Q: The target is a putative IMPACT (Imprinted ancient) family translation regulator from Deinococcus.

Target sequence, possibly a single domain: MNLGTGGLVRAYGGTAAACLSAAPRTLVRPRQTLTVSVPFEHVGALYHLLGTLDTVRGEETYGAHGVTLGAQLYPEDAGAFTRHLLDATRGAAVIEHGRGGA

Starting nanobody, numbered sequentially along the chain: QVKLEESGGGLVQAGGSLRLSCAASGRTSDIHFTGWFRQTPGKERELVAAILTRNGKMHYADSVKGRFTISRDNAKSTVYLQMNSLKPEDTAVYYCAALDLADGKLYWGPGTQVTVSS

This is the structural model for those sequences.
């Protein structure tokens, strides 16, 4: 607290307070949902790729031959994620866009 | 690398029980899950049960729910499959597998035969 600046603070007080109170709020950007299924041998590749992105992950569902996972990621990341996952899994991944979408 | 070795397979009559063991050695610090899979001739391996390392959550195939129980003994680095109320359709080679997140690979044991006679 700068006690020696009372007159100057009065002259500029609103501006200084406005600057401090204008600290940025966290922006909430919408994510899109992908439903991703991979064979068990590719689950590690899936988790590695998701770890490179800002994602929200749902629970894993275990099937007879693989794992299915819901992931929320930003729309600008979806195309590259899809391409990289299909490449890393040699086309074995199944990726569905949208909530529960076909 | 993790190394897995199954034991406990054999011949049992329908309605009987067996306990399979999967002993893990080598690097086990980054295992995501350990699971039991089975394979009949002409078919792909399929998941029977899995246990997650981090929280112990268990998953079962519908065909074995209520009859099979997966469990883990961390002190022995061993995962078990208790198989009760066995049926002839449970006849298969049973494989232990572990997913190592450090290298992203799924590692397999050599398998153990389970034969359920009618």

All structures and binding effects here are computed, not measured.

What happens when the nanobody's phenylalanine 33 goes to tryptophan and leucine 99 to phenylalanine?

A: Predicted binding is much weaker, so the start remains the running best. Phe33 in CDR1 rests against target Phe40 and Tyr62, while Leu99 in CDR3 meets target Val43. Enlarging both may crowd the interface, but the mutant cannot be placed reliably.

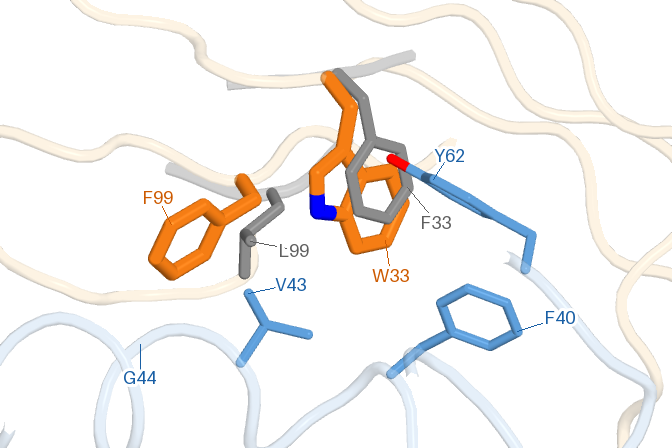
Substitutions at 33 and 99 near target Phe40, Val43 and Tyr62, with old side chains gray, new ones orange and target residues blue. These views use one predicted model apiece and draw its polar contacts as dashes; the discussion ignores those that don't recur across predictions.

Q: What about histidine 32 to tryptophan, phenylalanine 33 to glycine and histidine 59 to leucine?

A: Computed binding drops sharply. His32 in CDR1 touches target Tyr47 and hydrogen-bonds to target Glu60, while Phe33 and CDR2's His59 both meet target Tyr62. The new arrangement is uncertain, but glycine cannot supply the contacts of a ring.

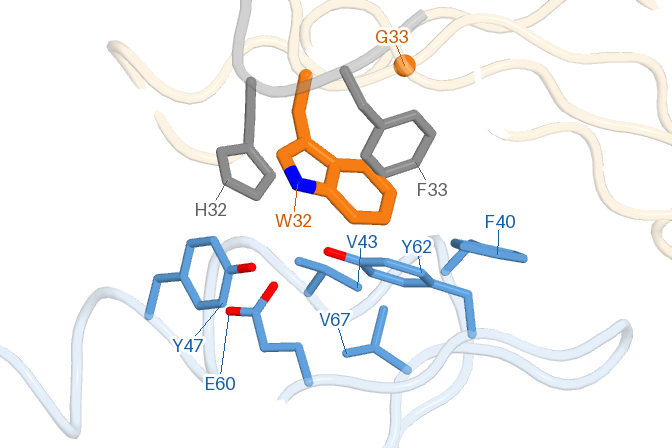
Histidine 32 to tryptophan and phenylalanine 33 to glycine, near target Phe40, Tyr47, Glu60 and Tyr62.

Q: And lysine 57 to leucine with glycine 104 to alanine?

A: The predicted effect is strongly negative, with no dependable binding geometry. Lys57 in CDR2 forms a salt bridge with target Glu59, which uncharged leucine cannot keep. Gly104 in CDR3 only grazes target Glu41 and Gly44, so the lost charge is the more obvious suspect.

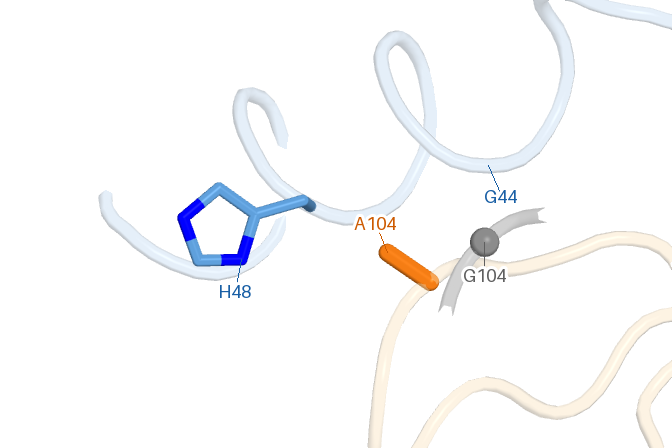
Glycine 104 to alanine, beside target Gly44 and His48.

Q: How does phenylalanine 33 to tyrosine fare with leucine 52 to alanine?

A: The pair is predicted to destabilize the complex greatly. Phe33 and CDR2's Leu52 both lie against target Tyr62. Tyrosine may bring a hydroxyl into a greasy spot while alanine removes surface, though the modelled complex is too uncertain to confirm either.

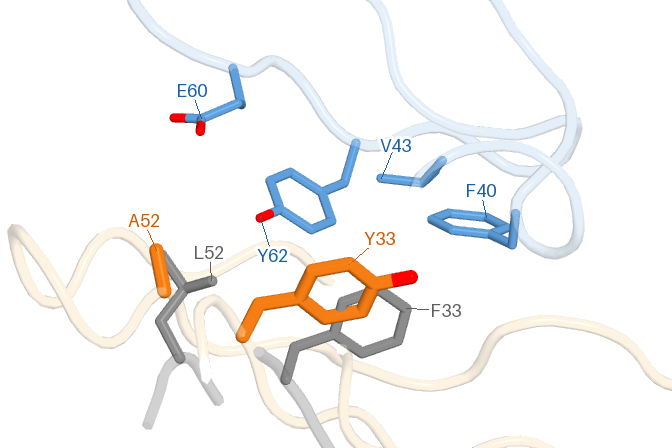
Phenylalanine 33 to tyrosine and leucine 52 to alanine, near target Phe40 and Tyr62.

Q: Suppose phenylalanine 33 goes to alanine, leucine 52 to glutamine and leucine 106 to arginine.

A: Predicted binding is far weaker, and the mutant's position is unresolved. Leu106 in CDR3 contacts target Phe40 and Glu41. Arginine could in principle pair with that glutamate, but together these substitutions probably strip hydrophobic cover from target Phe40 and Tyr62.

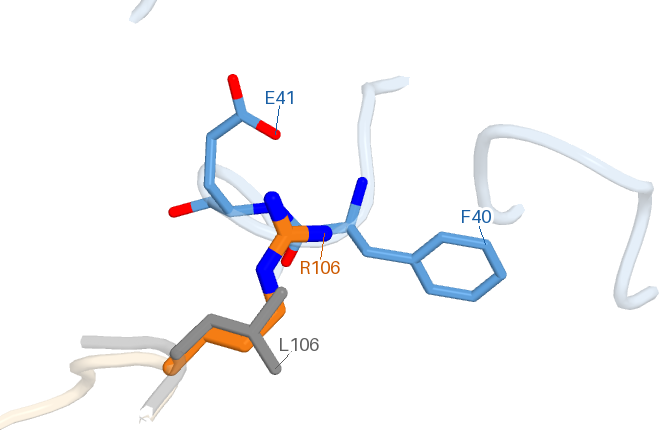
Leucine 106 to arginine, overlaid on the earlier pose beside target Phe40 and Glu41.

Q: What of histidine 59 to asparagine, leucine 99 to aspartate and glycine 104 to proline?

A: Computed binding goes down steeply. His59 gives up the ring that meets target Tyr62, aspartate puts a charge where Leu99 touches nonpolar target Val43, and proline constrains CDR3. Any of these could matter, and no trustworthy structure emerges.

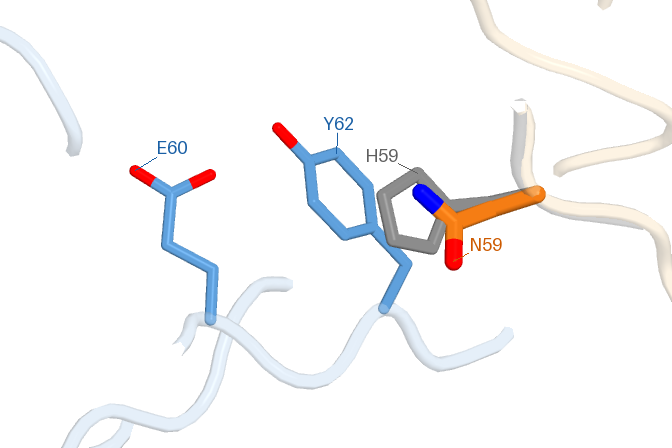
Histidine 59 to asparagine, overlaid on the earlier pose near target Glu60 and Tyr62.

Q: What do glycine 104 to tyrosine and leucine 106 to methionine do?

A: They are predicted to stabilize the complex, and this mutant becomes the running best. Where glycine offered almost nothing, Tyr104 lies along a target helix, against Gly44, Tyr47 and His48. Met106 merely brushes target Phe40, which leucine contacted fully. The added helix coverage is the likelier cause, although the substitutions are not separated.

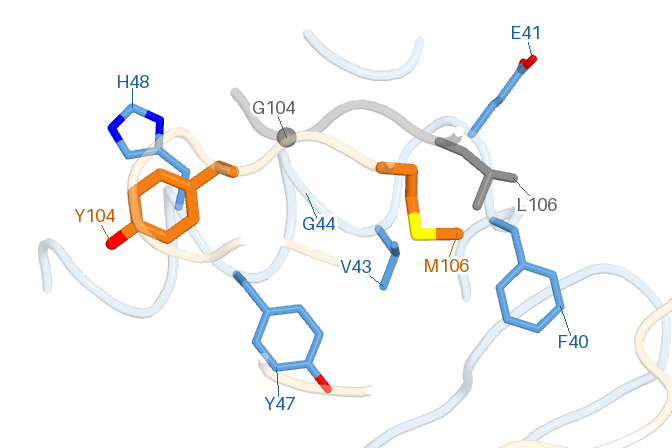
Glycine 104 to tyrosine and leucine 106 to methionine, near target Phe40, Gly44, Tyr47 and His48.

Q: On that background, what about leucine 52 to asparagine and arginine 54 to proline?

A: Predicted binding is stronger, and both carry forward in the running best. Position 52 trades nonpolar contact with target Tyr62 for a hydrogen bond to target Glu60, and nanobody His32 gains contact with the same glutamate. Position 54 has no lasting target contact before or after, so any contribution from proline may come through the shape of CDR2.

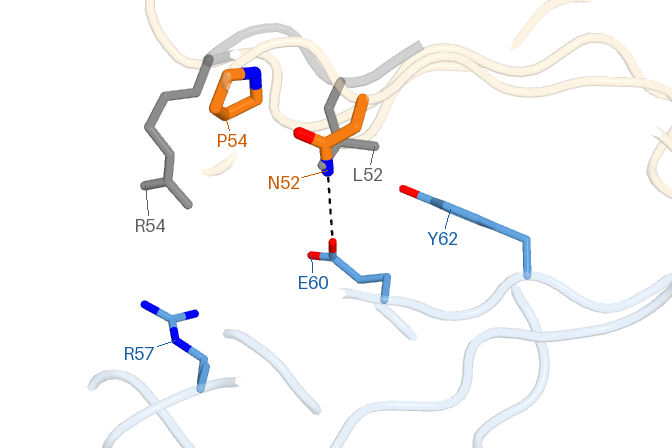
Leucine 52 to asparagine and arginine 54 to proline, near target Arg57, Glu60 and Tyr62.

Q: And lysine 57 to arginine with methionine 106 to phenylalanine?

A: The predicted effect is negative. Arginine keeps the salt bridge to target Glu59. Met106 touches target Val43 in the running best, whereas Phe106 meets target Phe40, and nanobody Phe33 loses its contact with target Tyr62. The added ring may disturb that aromatic cluster.

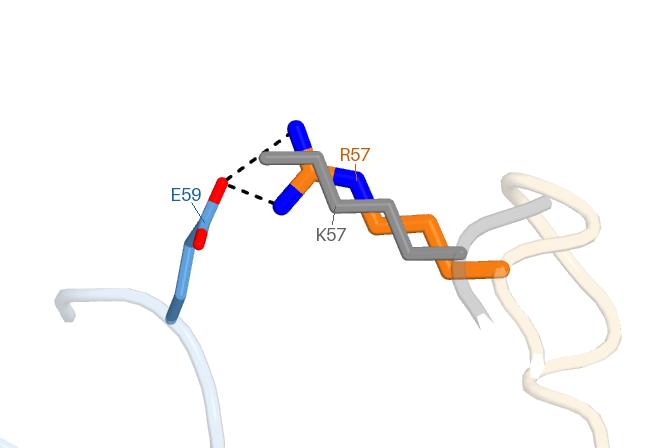
Lysine 57 to arginine, beside target Glu59.

Q: What follows from asparagine 55 to leucine and tyrosine 104 to leucine?

A: Computed binding falls a long way, leaving no reliable geometry. Asn55 in CDR2 just reaches target Glu59, and Tyr104 covers target Gly44, Tyr47 and His48. One substitution removes a polar group near an acid and the other removes a ring, and this mutant cannot say which matters.

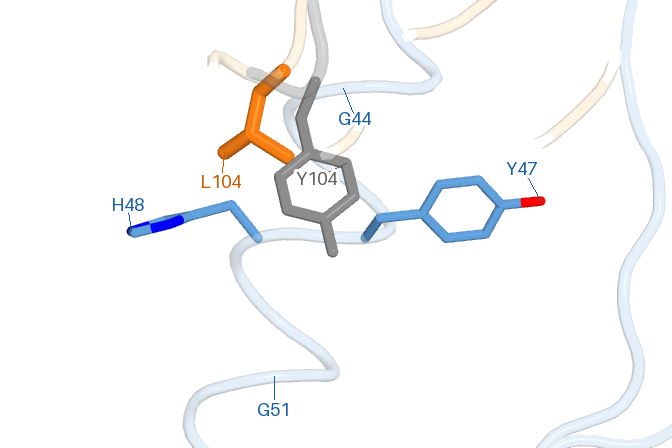
Tyrosine 104 to leucine, near target Gly44, Tyr47 and His48.

Q: How about lysine 57 to asparagine and leucine 99 to methionine?

A: Predicted binding is much weaker. Met99 keeps leucine's contacts with target Val43 and Tyr47, but Asn57 trades the salt bridge for a faint touch on target Glu59. Framework residues Arg45 and Leu47 also lose backbone hydrogen bonds to target His65 and Ala64, respectively. Losing the charge pair may let the nanobody shift.

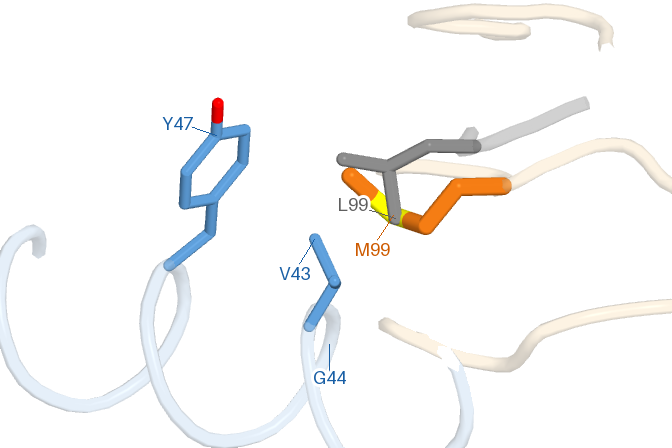
Leucine 99 to methionine, near target Val43, Gly44 and Tyr47.

Q: What happens with methionine 58 to proline, leucine 99 to phenylalanine and tyrosine 104 to leucine?

A: Computed binding goes up, making this the running best. Phe99 keeps target Val43 and Tyr47 and adds Gly44, whose lack of a side chain leaves room for a ring. Leu104 gives up that glycine but retains target Tyr47 and His48, so the two may share the helix better. Position 58 in CDR2 has no regular target contact either way.

Elsewhere, nanobody Leu47 gains target Gly63, nanobody His59 gains target Thr61, and Asn52 loses its hydrogen bond to target Glu60. No single substitution can take the credit, but Phe99 and Leu104, each seen in a poorer mutant, are evidently acceptable in this setting.

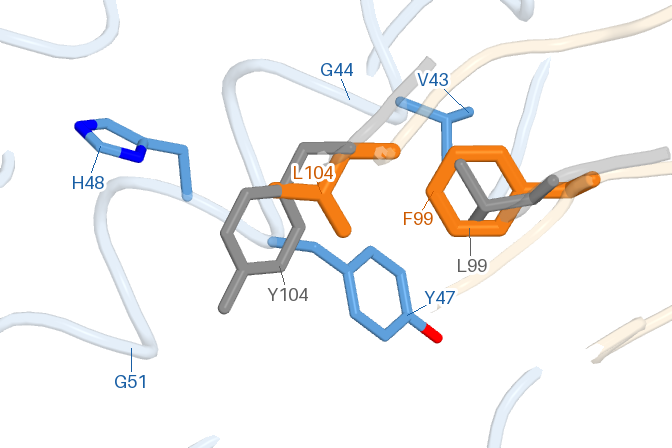
Leucine 99 to phenylalanine and tyrosine 104 to leucine, near target Val43, Gly44, Tyr47 and His48.

Q: From there, what about phenylalanine 99 to glycine and leucine 104 to alanine?

A: This is predicted to destabilize the complex severely. The original side chains together cover target Val43, Gly44, Tyr47 and His48. The mutant's placement is uncertain, but glycine and alanine are probably too small to cover that helix face.

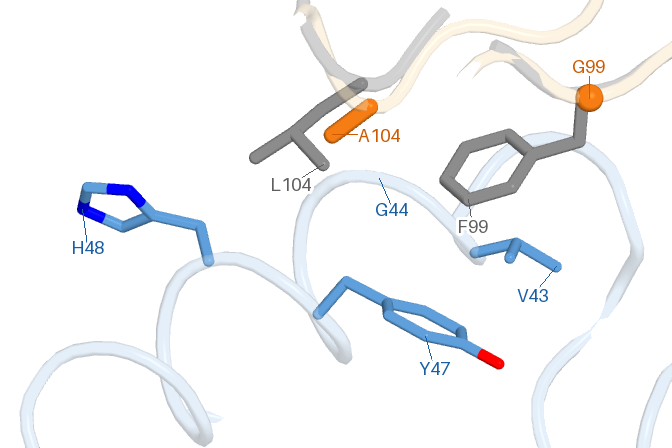
Phenylalanine 99 to glycine and leucine 104 to alanine, overlaid on the earlier pose near target Val43, Gly44, Tyr47 and His48.

Q: And phenylalanine 99 to leucine with leucine 101 to glutamate?

A: The predicted effect is large and negative, with no settled arrangement. Position 99 gives up its ring on the target helix, and Leu101 in CDR3, which leans on target Tyr47, becomes charged. Since earlier running bests carry Leu99, glutamate is the likelier problem.

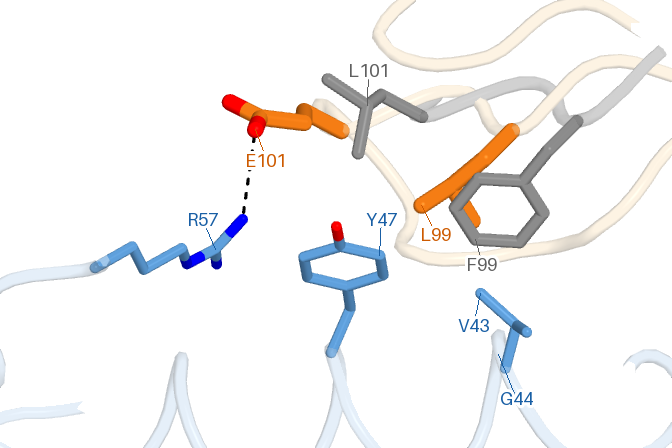
Phenylalanine 99 to leucine and leucine 101 to glutamate, near target Val43, Gly44 and Tyr47.

Q: What if asparagine 52 goes to histidine, phenylalanine 99 to leucine and leucine 104 to isoleucine?

A: Predicted binding is far weaker. In the running best, Asn52 both touches and hydrogen-bonds to target Tyr62, while Phe99 and Leu104 fit against the helix. The replacements are chemically modest, so shape may matter, but without a credible structure the contacts do not explain the size of the loss.

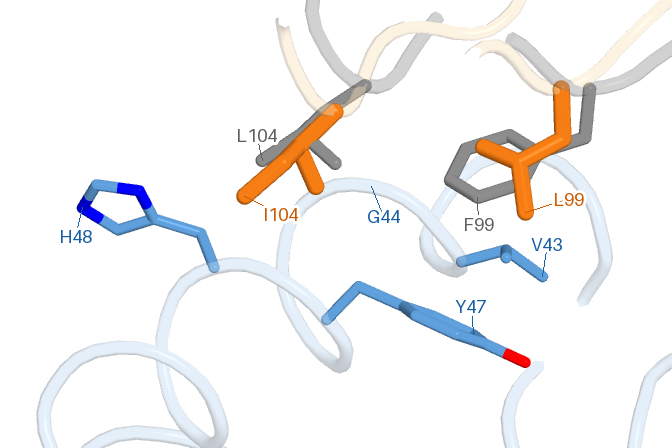
Phenylalanine 99 to leucine and leucine 104 to isoleucine, near target Val43, Tyr47 and His48.

Q: What comes of phenylalanine 33 to tryptophan and asparagine 52 to lysine?

A: Computed binding goes down heavily. Trp33 keeps target Phe40 and Tyr62 but loses Val67, which Phe33 reaches in the running best. Lys52 still touches target Tyr62, exchanging the hydrogen bond for a salt bridge to target Glu60. Meanwhile nanobody His32 loses its hydrogen bond and contact with target Tyr47, and nanobody Leu47 leaves target Gly63. The bulkier pair seems to cost more in fit than the salt bridge repays.

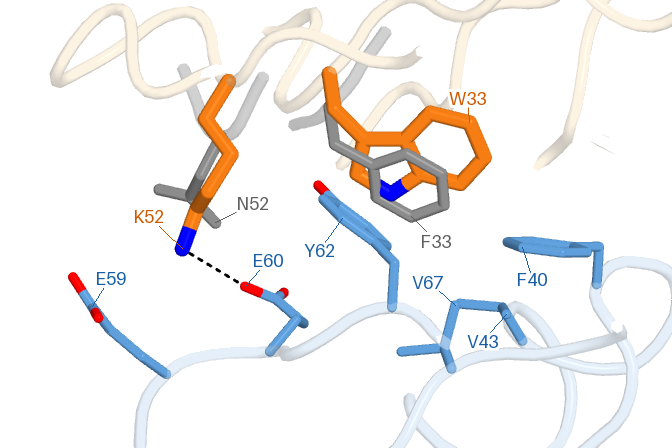
Phenylalanine 33 to tryptophan and asparagine 52 to lysine, near target Phe40, Glu60, Tyr62 and Val67.

Q: How do histidine 32 to tyrosine, phenylalanine 33 to tyrosine and phenylalanine 99 to leucine fare?

A: They are predicted to destabilize the complex strongly, and the binding mode is unclear. His32 hydrogen-bonds to both target Tyr47 and Glu60, a bridge that the longer tyrosine may not reproduce. Position 33 also gains a hydroxyl in a largely nonpolar site, and position 99 loses its ring on the helix.

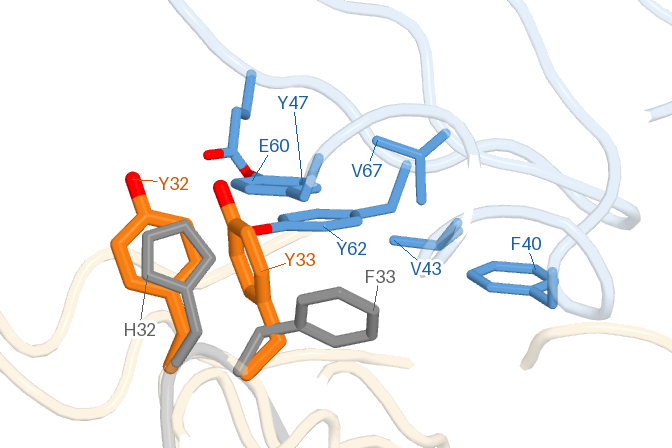
Histidine 32 to tyrosine and phenylalanine 33 to tyrosine, overlaid on the earlier pose near target Phe40, Tyr47, Glu60 and Tyr62.

Q: And phenylalanine 33 to aspartate with phenylalanine 99 to methionine?

A: The predicted effect is strongly negative, with no convincing placement. Aspartate would put a charge among target Phe40, Tyr62 and Val67, probably at a high cost in lost hydration. Methionine stays hydrophobic but lacks the flat ring that covers target Val43, Gly44 and Tyr47.

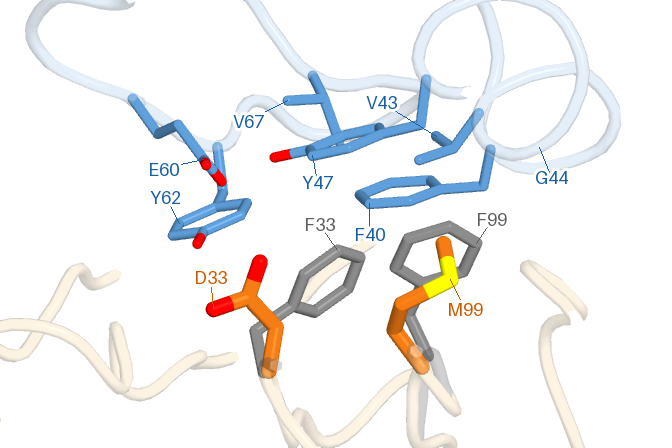
Phenylalanine 33 to aspartate and phenylalanine 99 to methionine, overlaid on the earlier pose near target Phe40, Val43, Tyr47 and Tyr62.

Q: What about phenylalanine 33 to valine and asparagine 52 to serine?

A: Computed binding drops steeply. Both original residues contact target Tyr62, and both replacements are shorter. They may leave a gap around that ring, though the modelled complex is too doubtful to show it.

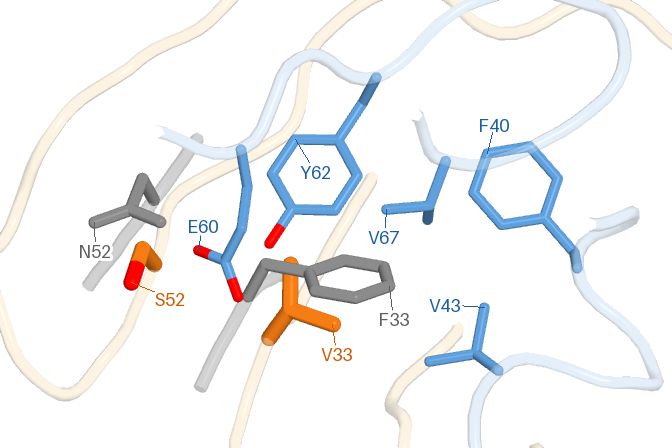
Phenylalanine 33 to valine and asparagine 52 to serine, near target Phe40, Tyr62 and Val67.

Q: Which design is best overall?

A: It is the mutant that differs from the start by Asn52, Pro54, Pro58, Phe99, Leu104 and Met106. Its predicted binding is much stronger than the start's, and its interface is modelled with confidence.

Its sequence: QVKLEESGGGLVQAGGSLRLSCAASGRTSDIHFTGWFRQTPGKERELVAAINTPNGKPHYADSVKGRFTISRDNAKSTVYLQMNSLKPEDTAVYYCAAFDLADLKMYWGPGTQVTVSS

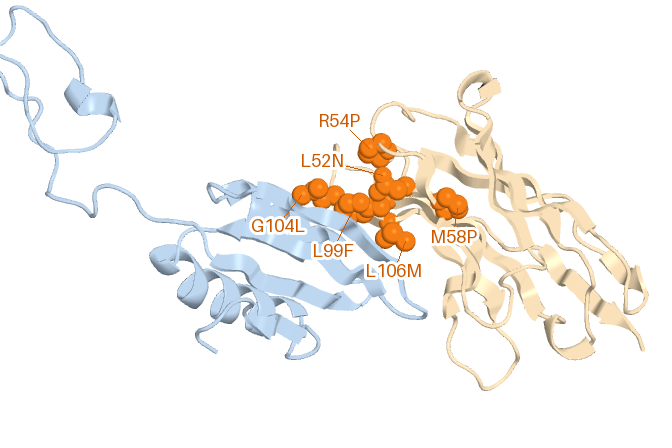
The whole final complex, with the target pale blue, the nanobody pale orange and side chains that differ from the start as orange spheres.

Q: What does this target want from a binder?

A: The predictions favor covering two neighboring patches. One centers on target Phe40 in a loop and Tyr62 in a strand. Nanobody Phe33 spans both, supported by framework Phe37 and Leu47, while Ala50, Asn52 and His59 surround the tyrosine. Every mutant replacing Phe33 has much weaker predicted binding, although each carries other substitutions too.

The other patch is the target helix bearing Val43, Gly44, Tyr47 and His48. Here the predictions favor substantial hydrophobic side chains in CDR3, with phenylalanine at 99 and leucines at 101 and 104 in the best combination.

Compact polar residues suit the borders: nanobody His32 bridges target Tyr47 and Glu60, and Asn52 hydrogen-bonds to target Tyr62. Keeping Lys57 also looks prudent, though its salt bridge to target Glu59 is not among the final design's main contacts.

The predictions disfavor mutants that put charges on either hydrophobic patch, shrink the side chains covering them, or add bulk at positions 32 and 33.